Interviewer: The target is thioredoxin from Chloroflexota: MSEVNYVTKDKFKEDVLEAGTPILIDFTADWCGPCKMMAPVLAELAKEWEGKIKILKLDVDENKEIAARYGVMSIPTLMLFVNGEVAERLTGYKPKKKLIKKFREYIN

The starting design is this nanobody: QVQLQESGGGLVQAGGSLRLSCAASGNTFSINSMGWYRQAPGKEREFVAAILNPRFTLYADSVKGRFTISRDNAKNTVYLQMNSLKPEDTAVYYCASAPDDYWGQGTQVTVSS

This is the structural model for those sequences.
Amino acid sequence: MSEVNYVTKDKFKEDVLEAGTPILIDFTADWCGPCKMMAPVLAELAKEWEGKIKILKLDVDENKEIAARYGVMSIPTLMLFVNGEVAERLTGYKPKKKLIKKFREYIN
Amino acid sequence: QVQLQESGGGLVQAGGSLRLSCAASGNTFSINSMGWYRQAPGKEREFVAAILNPRFTLYADSVKGRFTISRDNAKNTVYLQMNSLKPEDTAVYYCASAPDDYWGQGTQVTVSS
């Protein structure tokens, strides 16, 4: 079973900010119903976008410092990091079609 | 549409306290979370605090232990209790809501030394 891996504050610089490919972070929590609805969509996209956009999850309960640093007021929130900077930001549940449309330019 | 109205800003001496309020009106059923940003002259707008649900709050490191966010769902109002204020807290404070990104007009907080 292929899963979207978690990133923690201890590895955030190495795995996200210094990454050589675009990193899409899913800010999430176990208590978040809409996050659970979006998780299978992100798992499908992680496979489809292999080598183009890497998808990681960040648990906001365990990584409040990172969530606060990036001003995450709502979950789920998706943030695309490119060369260590936030290039795109989406809040709330989005169906697969909208996610593909939003991130199309980063997978070509 | 949602309208956000801040109040409670003003001038206060260092070490003092202020309580900001932000009342939401209109189609408030769409609001999931509310919070505060601030912008000092010549600086980028920065996150201050948010309340995502009754048991989950976030604070910027610079305000932890001094500021407390709370929410009254019956009034659709969020509060920011600001204690032990420092001159560095001087800024325009903006209320924001999510997920639909509504913003208030801002309220000035000035902390004199």

Designer: All structures and outcomes here are computed predictions, untested by experiment.

Interviewer: Numbering sequentially along each chain, what happens with valine in place of Gly35, methionine in place of Phe56 and phenylalanine in place of Leu58?

Designer: Gly35, in CDR1, grazes the target's Met73. In CDR2, Phe56 rests against the target's Trp31, Val60, Asp61 and Lys64, and Leu58 against its Lys64 and Ala67. The mutant ranks worse than the start and has no reliable pose. Extra bulk at 35 or 58 may crowd the interface, but the replacements cannot be judged separately.

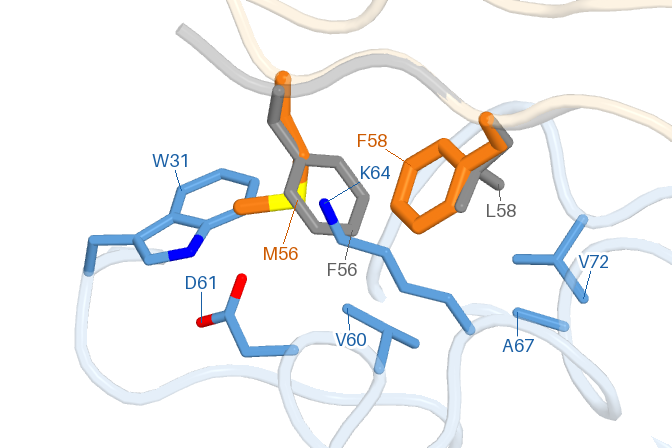
Binder positions 56 and 58 change to methionine and phenylalanine near the target's Trp31, Lys64 and Ala67, with old side chains gray, new ones orange and target residues blue. Dashes in these pictures mark polar contacts in a single prediction; some don't hold up in repeat predictions, and the text doesn't count them.

Interviewer: What about threonine in place of Asn53, glutamate in place of Phe56 and arginine in place of Tyr59?

Designer: Within CDR2, Asn53 and Phe56 both lean on the target's Trp31, while Tyr59 brushes its Ala68. This comes out behind in the prediction, with its placement uncertain. Glutamate might be repelled by the target's Asp61.

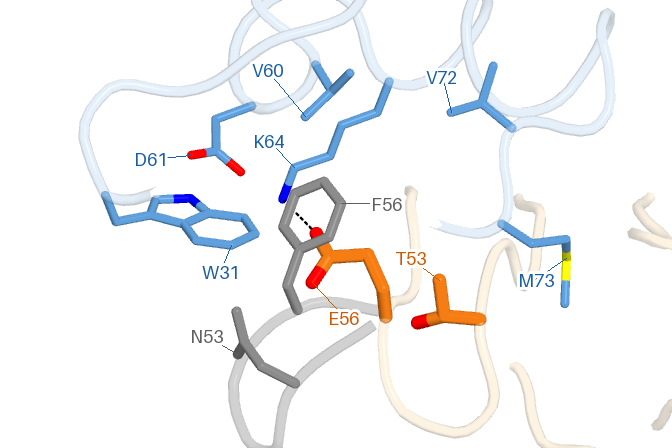
Threonine at binder position 53 and glutamate at 56 appear near the target's Trp31, Asp61 and Lys64.

Interviewer: And phenylalanine in place of Ser33?

Designer: Ser33, in CDR1, hydrogen-bonds to the backbone of the target's Met73. Predicted affinity is lower, and no convincing complex emerges. Phenylalanine lacks the hydroxyl for that bond and is probably too large so near the target's main chain.

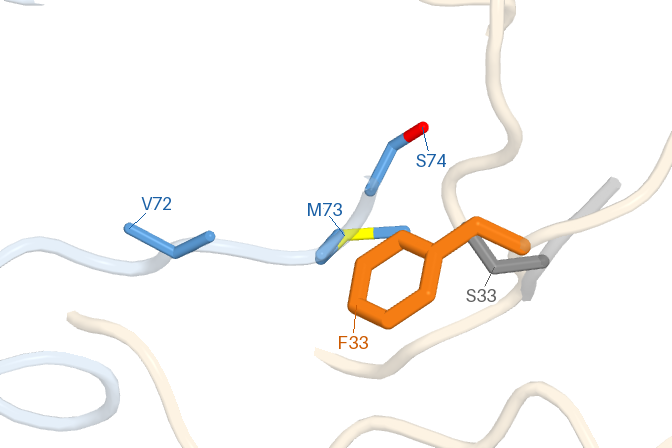
Phenylalanine replaces binder Ser33 beside the target's Val72, Met73 and Ser74.

Interviewer: How does threonine in place of Phe56 fare?

Designer: It removes the ring lying against the target's Trp31, Val60, Asp61 and Lys64. The predicted effect is positive, making this the best design so far. Thr56 hydrogen-bonds to the target's Asp61 and the binder's Pro54 settles against the target's Trp31, although the binder's Pro99 loses its backbone bond to the target's Thr91. A small hydroxyl side chain likely suits that carboxylate better than a nonpolar ring does.

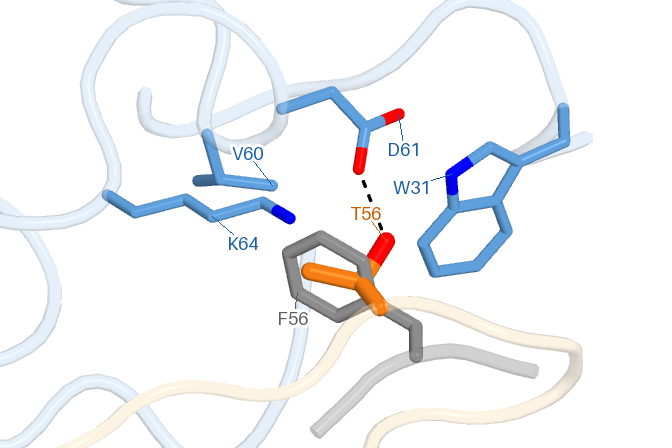
Threonine replaces binder Phe56 among the target's Trp31, Val60, Asp61 and Lys64.

Interviewer: Keeping Thr56, what about isoleucine in place of Leu52 and alanine in place of Ser97?

Designer: Leu52, in CDR2, sits against the target's Met73, which Ser97 in CDR3 only skims. The pair ranks worse and yields no dependable pose. Isoleucine branches closer to the backbone and may fit less well, though the alanine could also be responsible.

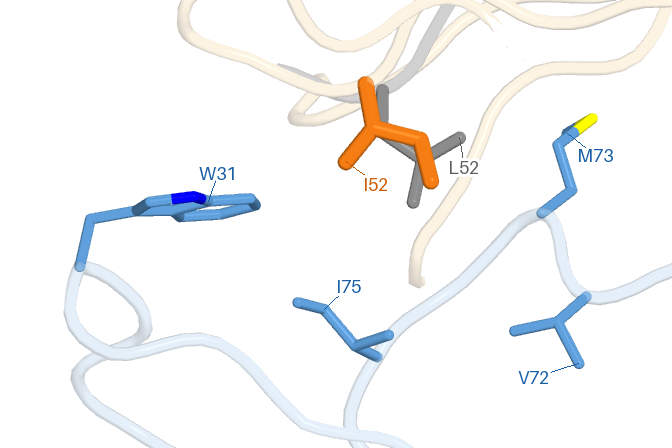
Isoleucine replaces binder Leu52 near the target's Trp31, Met73 and Ile75.

Interviewer: Suppose we put proline in place of Gly35 and serine in place of Thr57?

Designer: The old residues lightly touch the target's Met73 and Lys64, respectively. Predicted affinity is much lower, with no trustworthy arrangement. Proline removes a backbone hydrogen-bond donor and could distort the nanobody's strand.

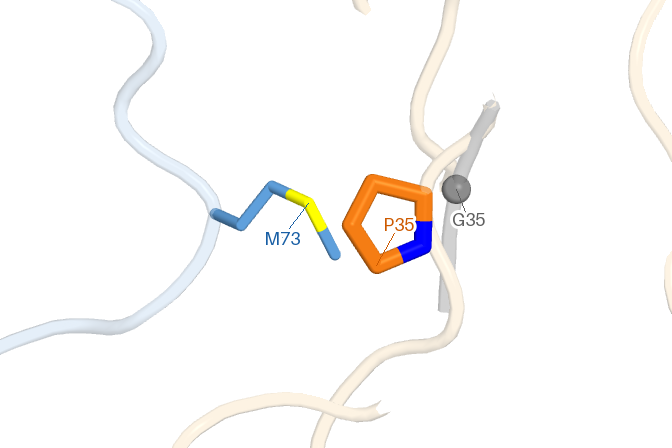
Proline replaces binder Gly35 near the target's Met73.

Interviewer: What does isoleucine in place of Thr57 do, together with serine in place of Leu58?

Designer: Thr57 just reaches the target's Lys64, while Leu58 covers its Lys64 and Ala67, both in a helix. The mutant falls far behind in the prediction, and its position is unresolved. Serine plausibly gives up useful nonpolar contact with that helix.

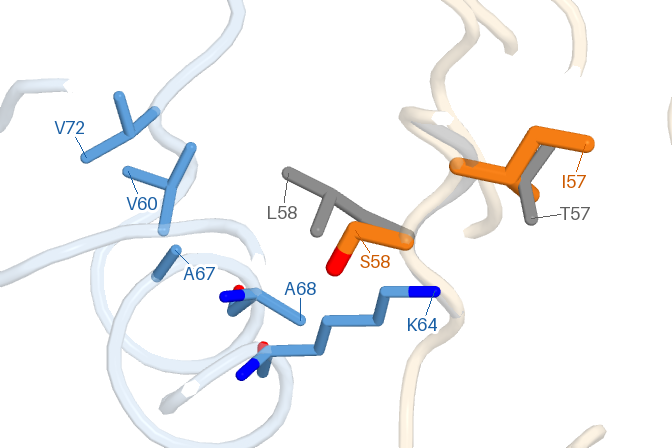
Isoleucine at binder position 57 and serine at 58 are shown by the target's Lys64, Ala67 and Ala68.

Interviewer: And tyrosine in place of Ser33?

Designer: This alters the residue bonded to the backbone of the target's Met73. The predicted effect is strongly negative, without a credible pose. Tyrosine has a hydroxyl, but its ring presumably holds it too far out to do serine's job.

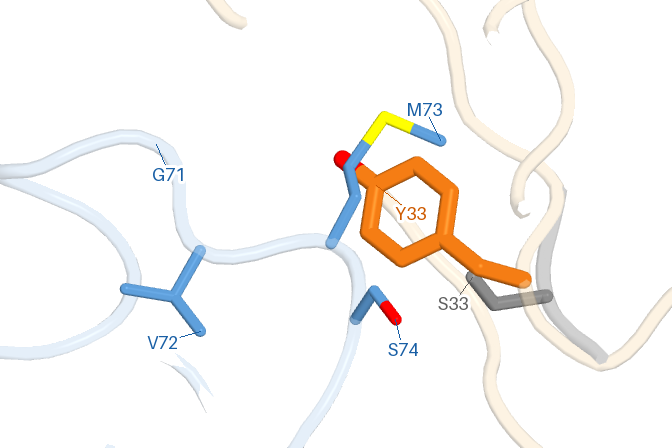
Tyrosine replaces binder Ser33 beside the target's Gly71, Met73 and Ser74.

Interviewer: How about glutamate in place of Ser33, tyrosine in place of Leu58 and arginine in place of Tyr59?

Designer: In that order, the originals bond to the target's Met73, lie on its Lys64 and Ala67, and graze its Ala68. The combination ranks far worse and cannot be placed with confidence. Losing serine's bond may contribute, as may a bulkier ring against the helix.

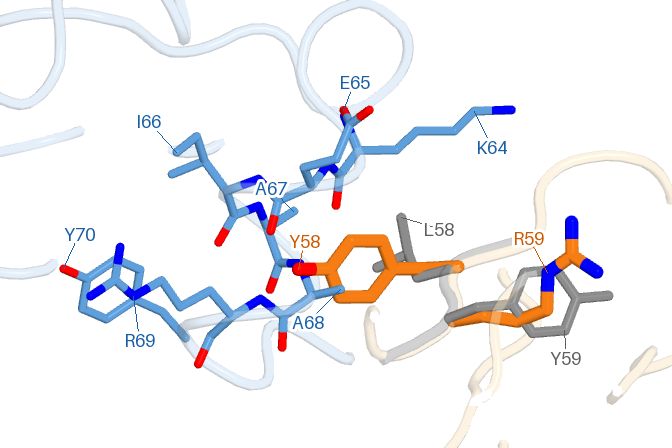
Tyrosine at binder position 58 and arginine at 59 appear along the target's Lys64 to Tyr70.

Interviewer: What happens with glycine in place of both Ala96 and Ala98?

Designer: In CDR3, Ala96 now only brushes the target's Met73, while Ala98 presses against it. Predicted affinity is much higher, so both glycines join the best design so far. They touch the target only lightly themselves. However, the binder's Trp103 now meets the target's Met73, Ser33 packs against the target's Ser74, and Pro99 regains its bond to the target's Thr91. Removing the methyl groups may give the loop room or flexibility to seat its neighbours.

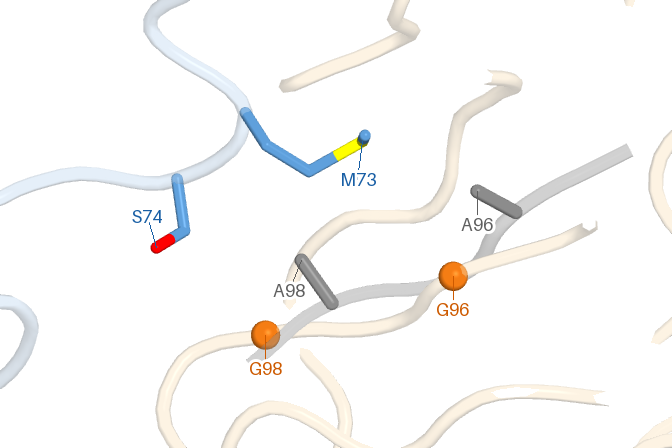
Glycines replace binder Ala96 and Ala98 near the target's Met73 and Ser74.

Interviewer: From there, what about valine in place of Gly35, leucine in place of Thr56 and threonine in place of Asp101?

Designer: Gly35 skims the target's Met73, Thr56 hydrogen-bonds to its Asp61, and Asp101 in CDR3 hydrogen-bonds to its Thr91. This comes out far behind in the prediction, with no settled pose. Leucine cannot keep threonine's bond and valine may crowd the methionine, but neither effect is isolated.

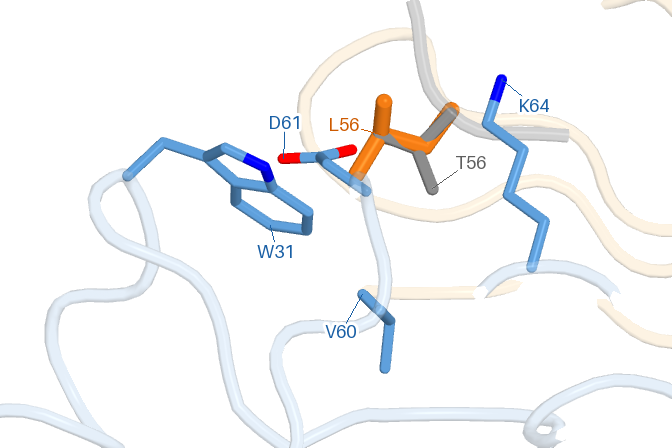
Leucine replaces binder Thr56 near the target's Trp31, Asp61 and Lys64.

Interviewer: And arginine in place of Asn53, alanine in place of Leu58 and phenylalanine in place of Pro99?

Designer: Asn53 has slight contact with the target's Trp31, Leu58 lies along the helix, and Pro99's backbone bonds to the target's Thr91. The mutant ranks much worse, and its docking is uncertain. Alanine could leave the helix uncovered, while losing proline could reshape CDR3.

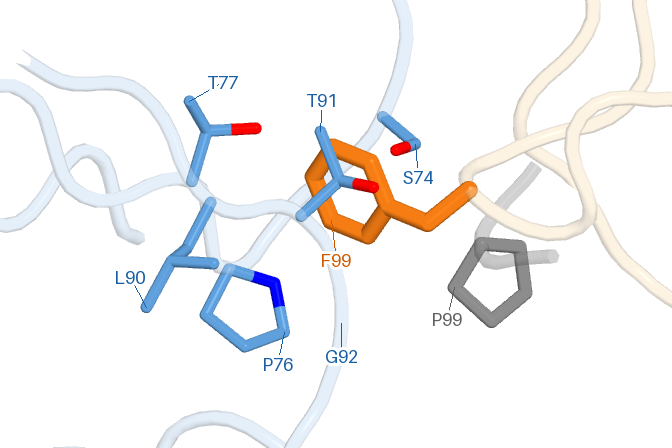
Phenylalanine replaces binder Pro99 near the target's Ser74, Thr91 and Gly92.

Interviewer: What comes of serine in place of Asn53, methionine in place of Thr57 and leucine in place of Asp101?

Designer: Asn53 and Thr57 graze the target's Trp31 and Lys64, respectively, and Asp101 bonds to its Thr91. The predicted effect is positive, and all three carry into the best design so far. Ser53 fits against the target's Trp31, Leu101 rests on its Thr91, and Met57 remains peripheral. The binder loses Pro99's bond and Ser33's packing against the target's Ser74. Leucine may suit threonine's methyl group while avoiding a partly buried charge, but the credit belongs to the set.

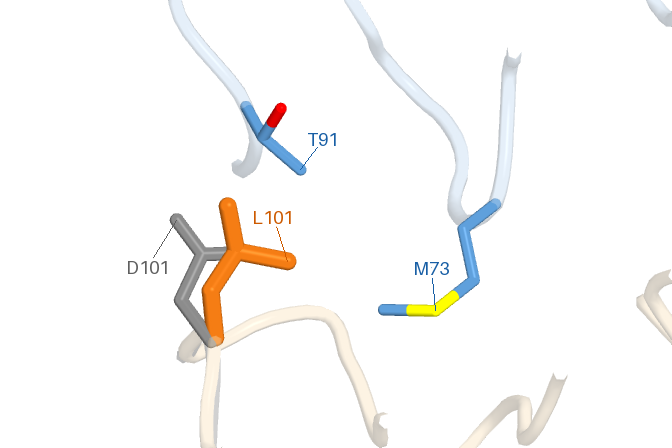
Leucine replaces binder Asp101 near the target's Met73 and Thr91.

Interviewer: How does phenylalanine in place of Leu52 do?

Designer: Leu52 now nestles among the target's Trp31, Val60 and Met73. Predicted affinity is far lower. The ring keeps the target's Trp31 and Met73 and reaches its Val72, Ser74 and Ile75, but leaves Val60, and the binder's Ser53 loses its contact with the tryptophan. The larger ring probably shifts a fit that suited leucine, so touching more residues need not help.

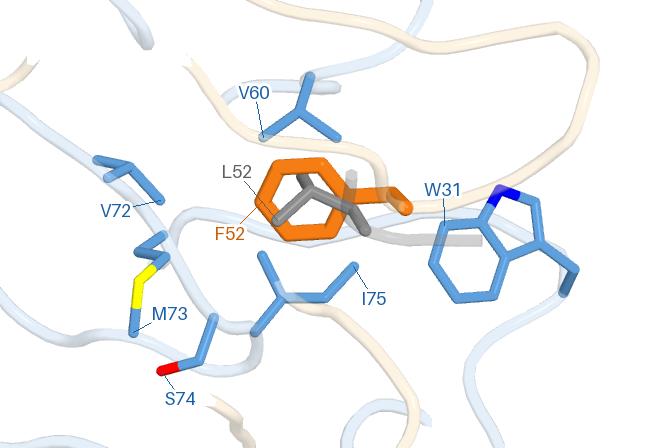
Phenylalanine replaces binder Leu52 among the target's Trp31, Val60, Met73 and Ile75.

Interviewer: What about leucine in place of Ser97, tyrosine in place of Gly98 and isoleucine in place of Leu101?

Designer: Ser97 brushes the target's Met73, Gly98 its Met73 and Ser74, and Leu101 lies on its Thr91. The mutant comes out behind in the prediction. Tyr98 packs against the target's Met73 and Ser74, but Leu97 and Ile101 make no lasting contact. In the binder's framework, Phe47 takes up contact with the methionine as Trp103 loses it, and Tyr37 loses its bond to the backbone of the target's Gly71. Added CDR3 bulk may displace those framework residues.

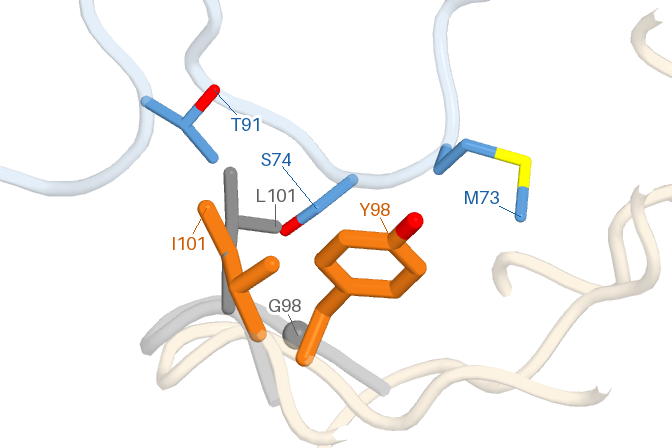
Tyrosine at binder position 98 and isoleucine at 101 are shown with the target's Met73, Ser74 and Thr91.

Interviewer: And threonine in place of Met57, alanine in place of Gly98 and aspartate in place of Leu101?

Designer: These restore starting residues where the binder skims the target's Lys64, Met73 and Ser74 and rests on its Thr91. The result ranks far worse. Thr57 and Ala98 make only glancing contacts, Asp101 makes no steady one, and the binder's Trp103 again yields the target's Met73 to Phe47. That repetition suggests Gly98, Leu101 or both help position the tryptophan.

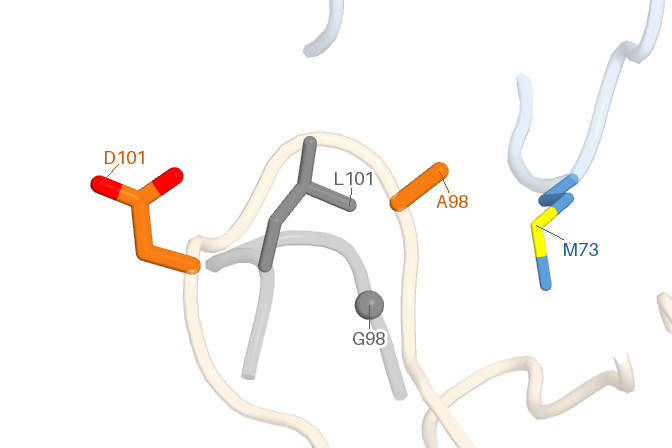
Alanine at binder position 98 and aspartate at 101 appear near the target's Met73.

Interviewer: What happens with valine in place of Ser33 and phenylalanine in place of Leu101?

Designer: Ser33 hydrogen-bonds to the target's Ser74 and the backbone of its Met73, while Leu101 sits on its Thr91. The predicted effect is strongly negative. Val33 and Phe101 pack against those same partners, but serine's bonds are gone. That loss is a likely cause, although phenylalanine may contribute.

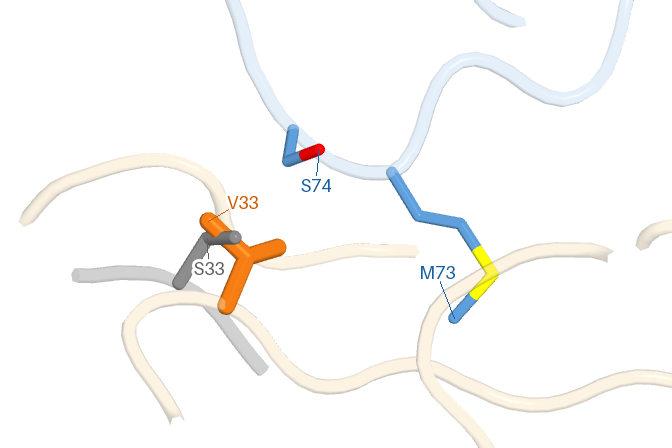
Valine replaces binder Ser33 beside the target's Met73 and Ser74.

Interviewer: Which design is best overall?

Designer: The one carrying Ser53, Thr56, Met57, Gly96, Gly98 and Leu101. It ranks far better than the start, with a confidently predicted interface, despite the binder's Asp61 lying near the target's like-charged Glu65.

Its sequence is: QVQLQESGGGLVQAGGSLRLSCAASGNTFSINSMGWYRQAPGKEREFVAAILSPRTMLYADSVKGRFTISRDNAKNTVYLQMNSLKPEDTAVYYCGSGPDLYWGQGTQVTVSS

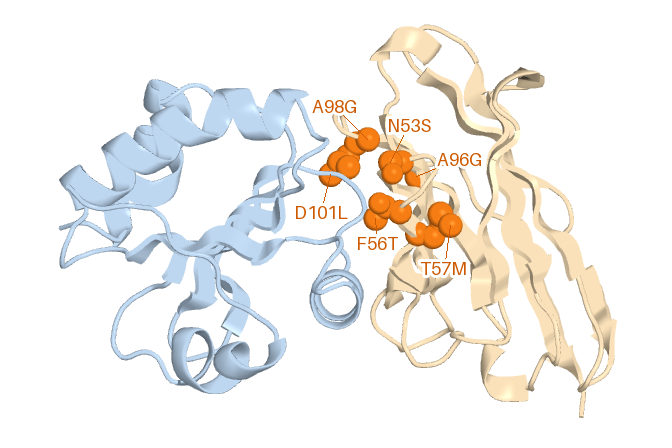
The final complex shows the target in pale blue, the binder in pale orange and side chains that differ from the start as orange spheres.

Interviewer: What does this target want from a binder?

Designer: The predictions favor surrounding the target's Met73 with nonpolar surface from the binder's Tyr37, Ala50, Leu52 and Trp103. The same target loop wants hydrogen bonds, from Tyr37 to its Gly71 backbone and from Ser33 to its Met73 backbone and Ser74.

In CDR2, they favor leucine at 52 and small residues at 53 and 56 around the target's Trp31, with Thr56's hydroxyl meeting the target's Asp61. The binder's Leu58 and Phe47 cover the target's helix. In CDR3, they favor glycines at 96 and 98 and leucine at 101 against the target's Thr91, though these preferences come from combined replacements.

The clearest things to avoid are aromatic rings at binder positions 33, 52 and 56. More tentatively, the predictions favor keeping Gly35 and Leu58 and leaving position 98 free of bulk.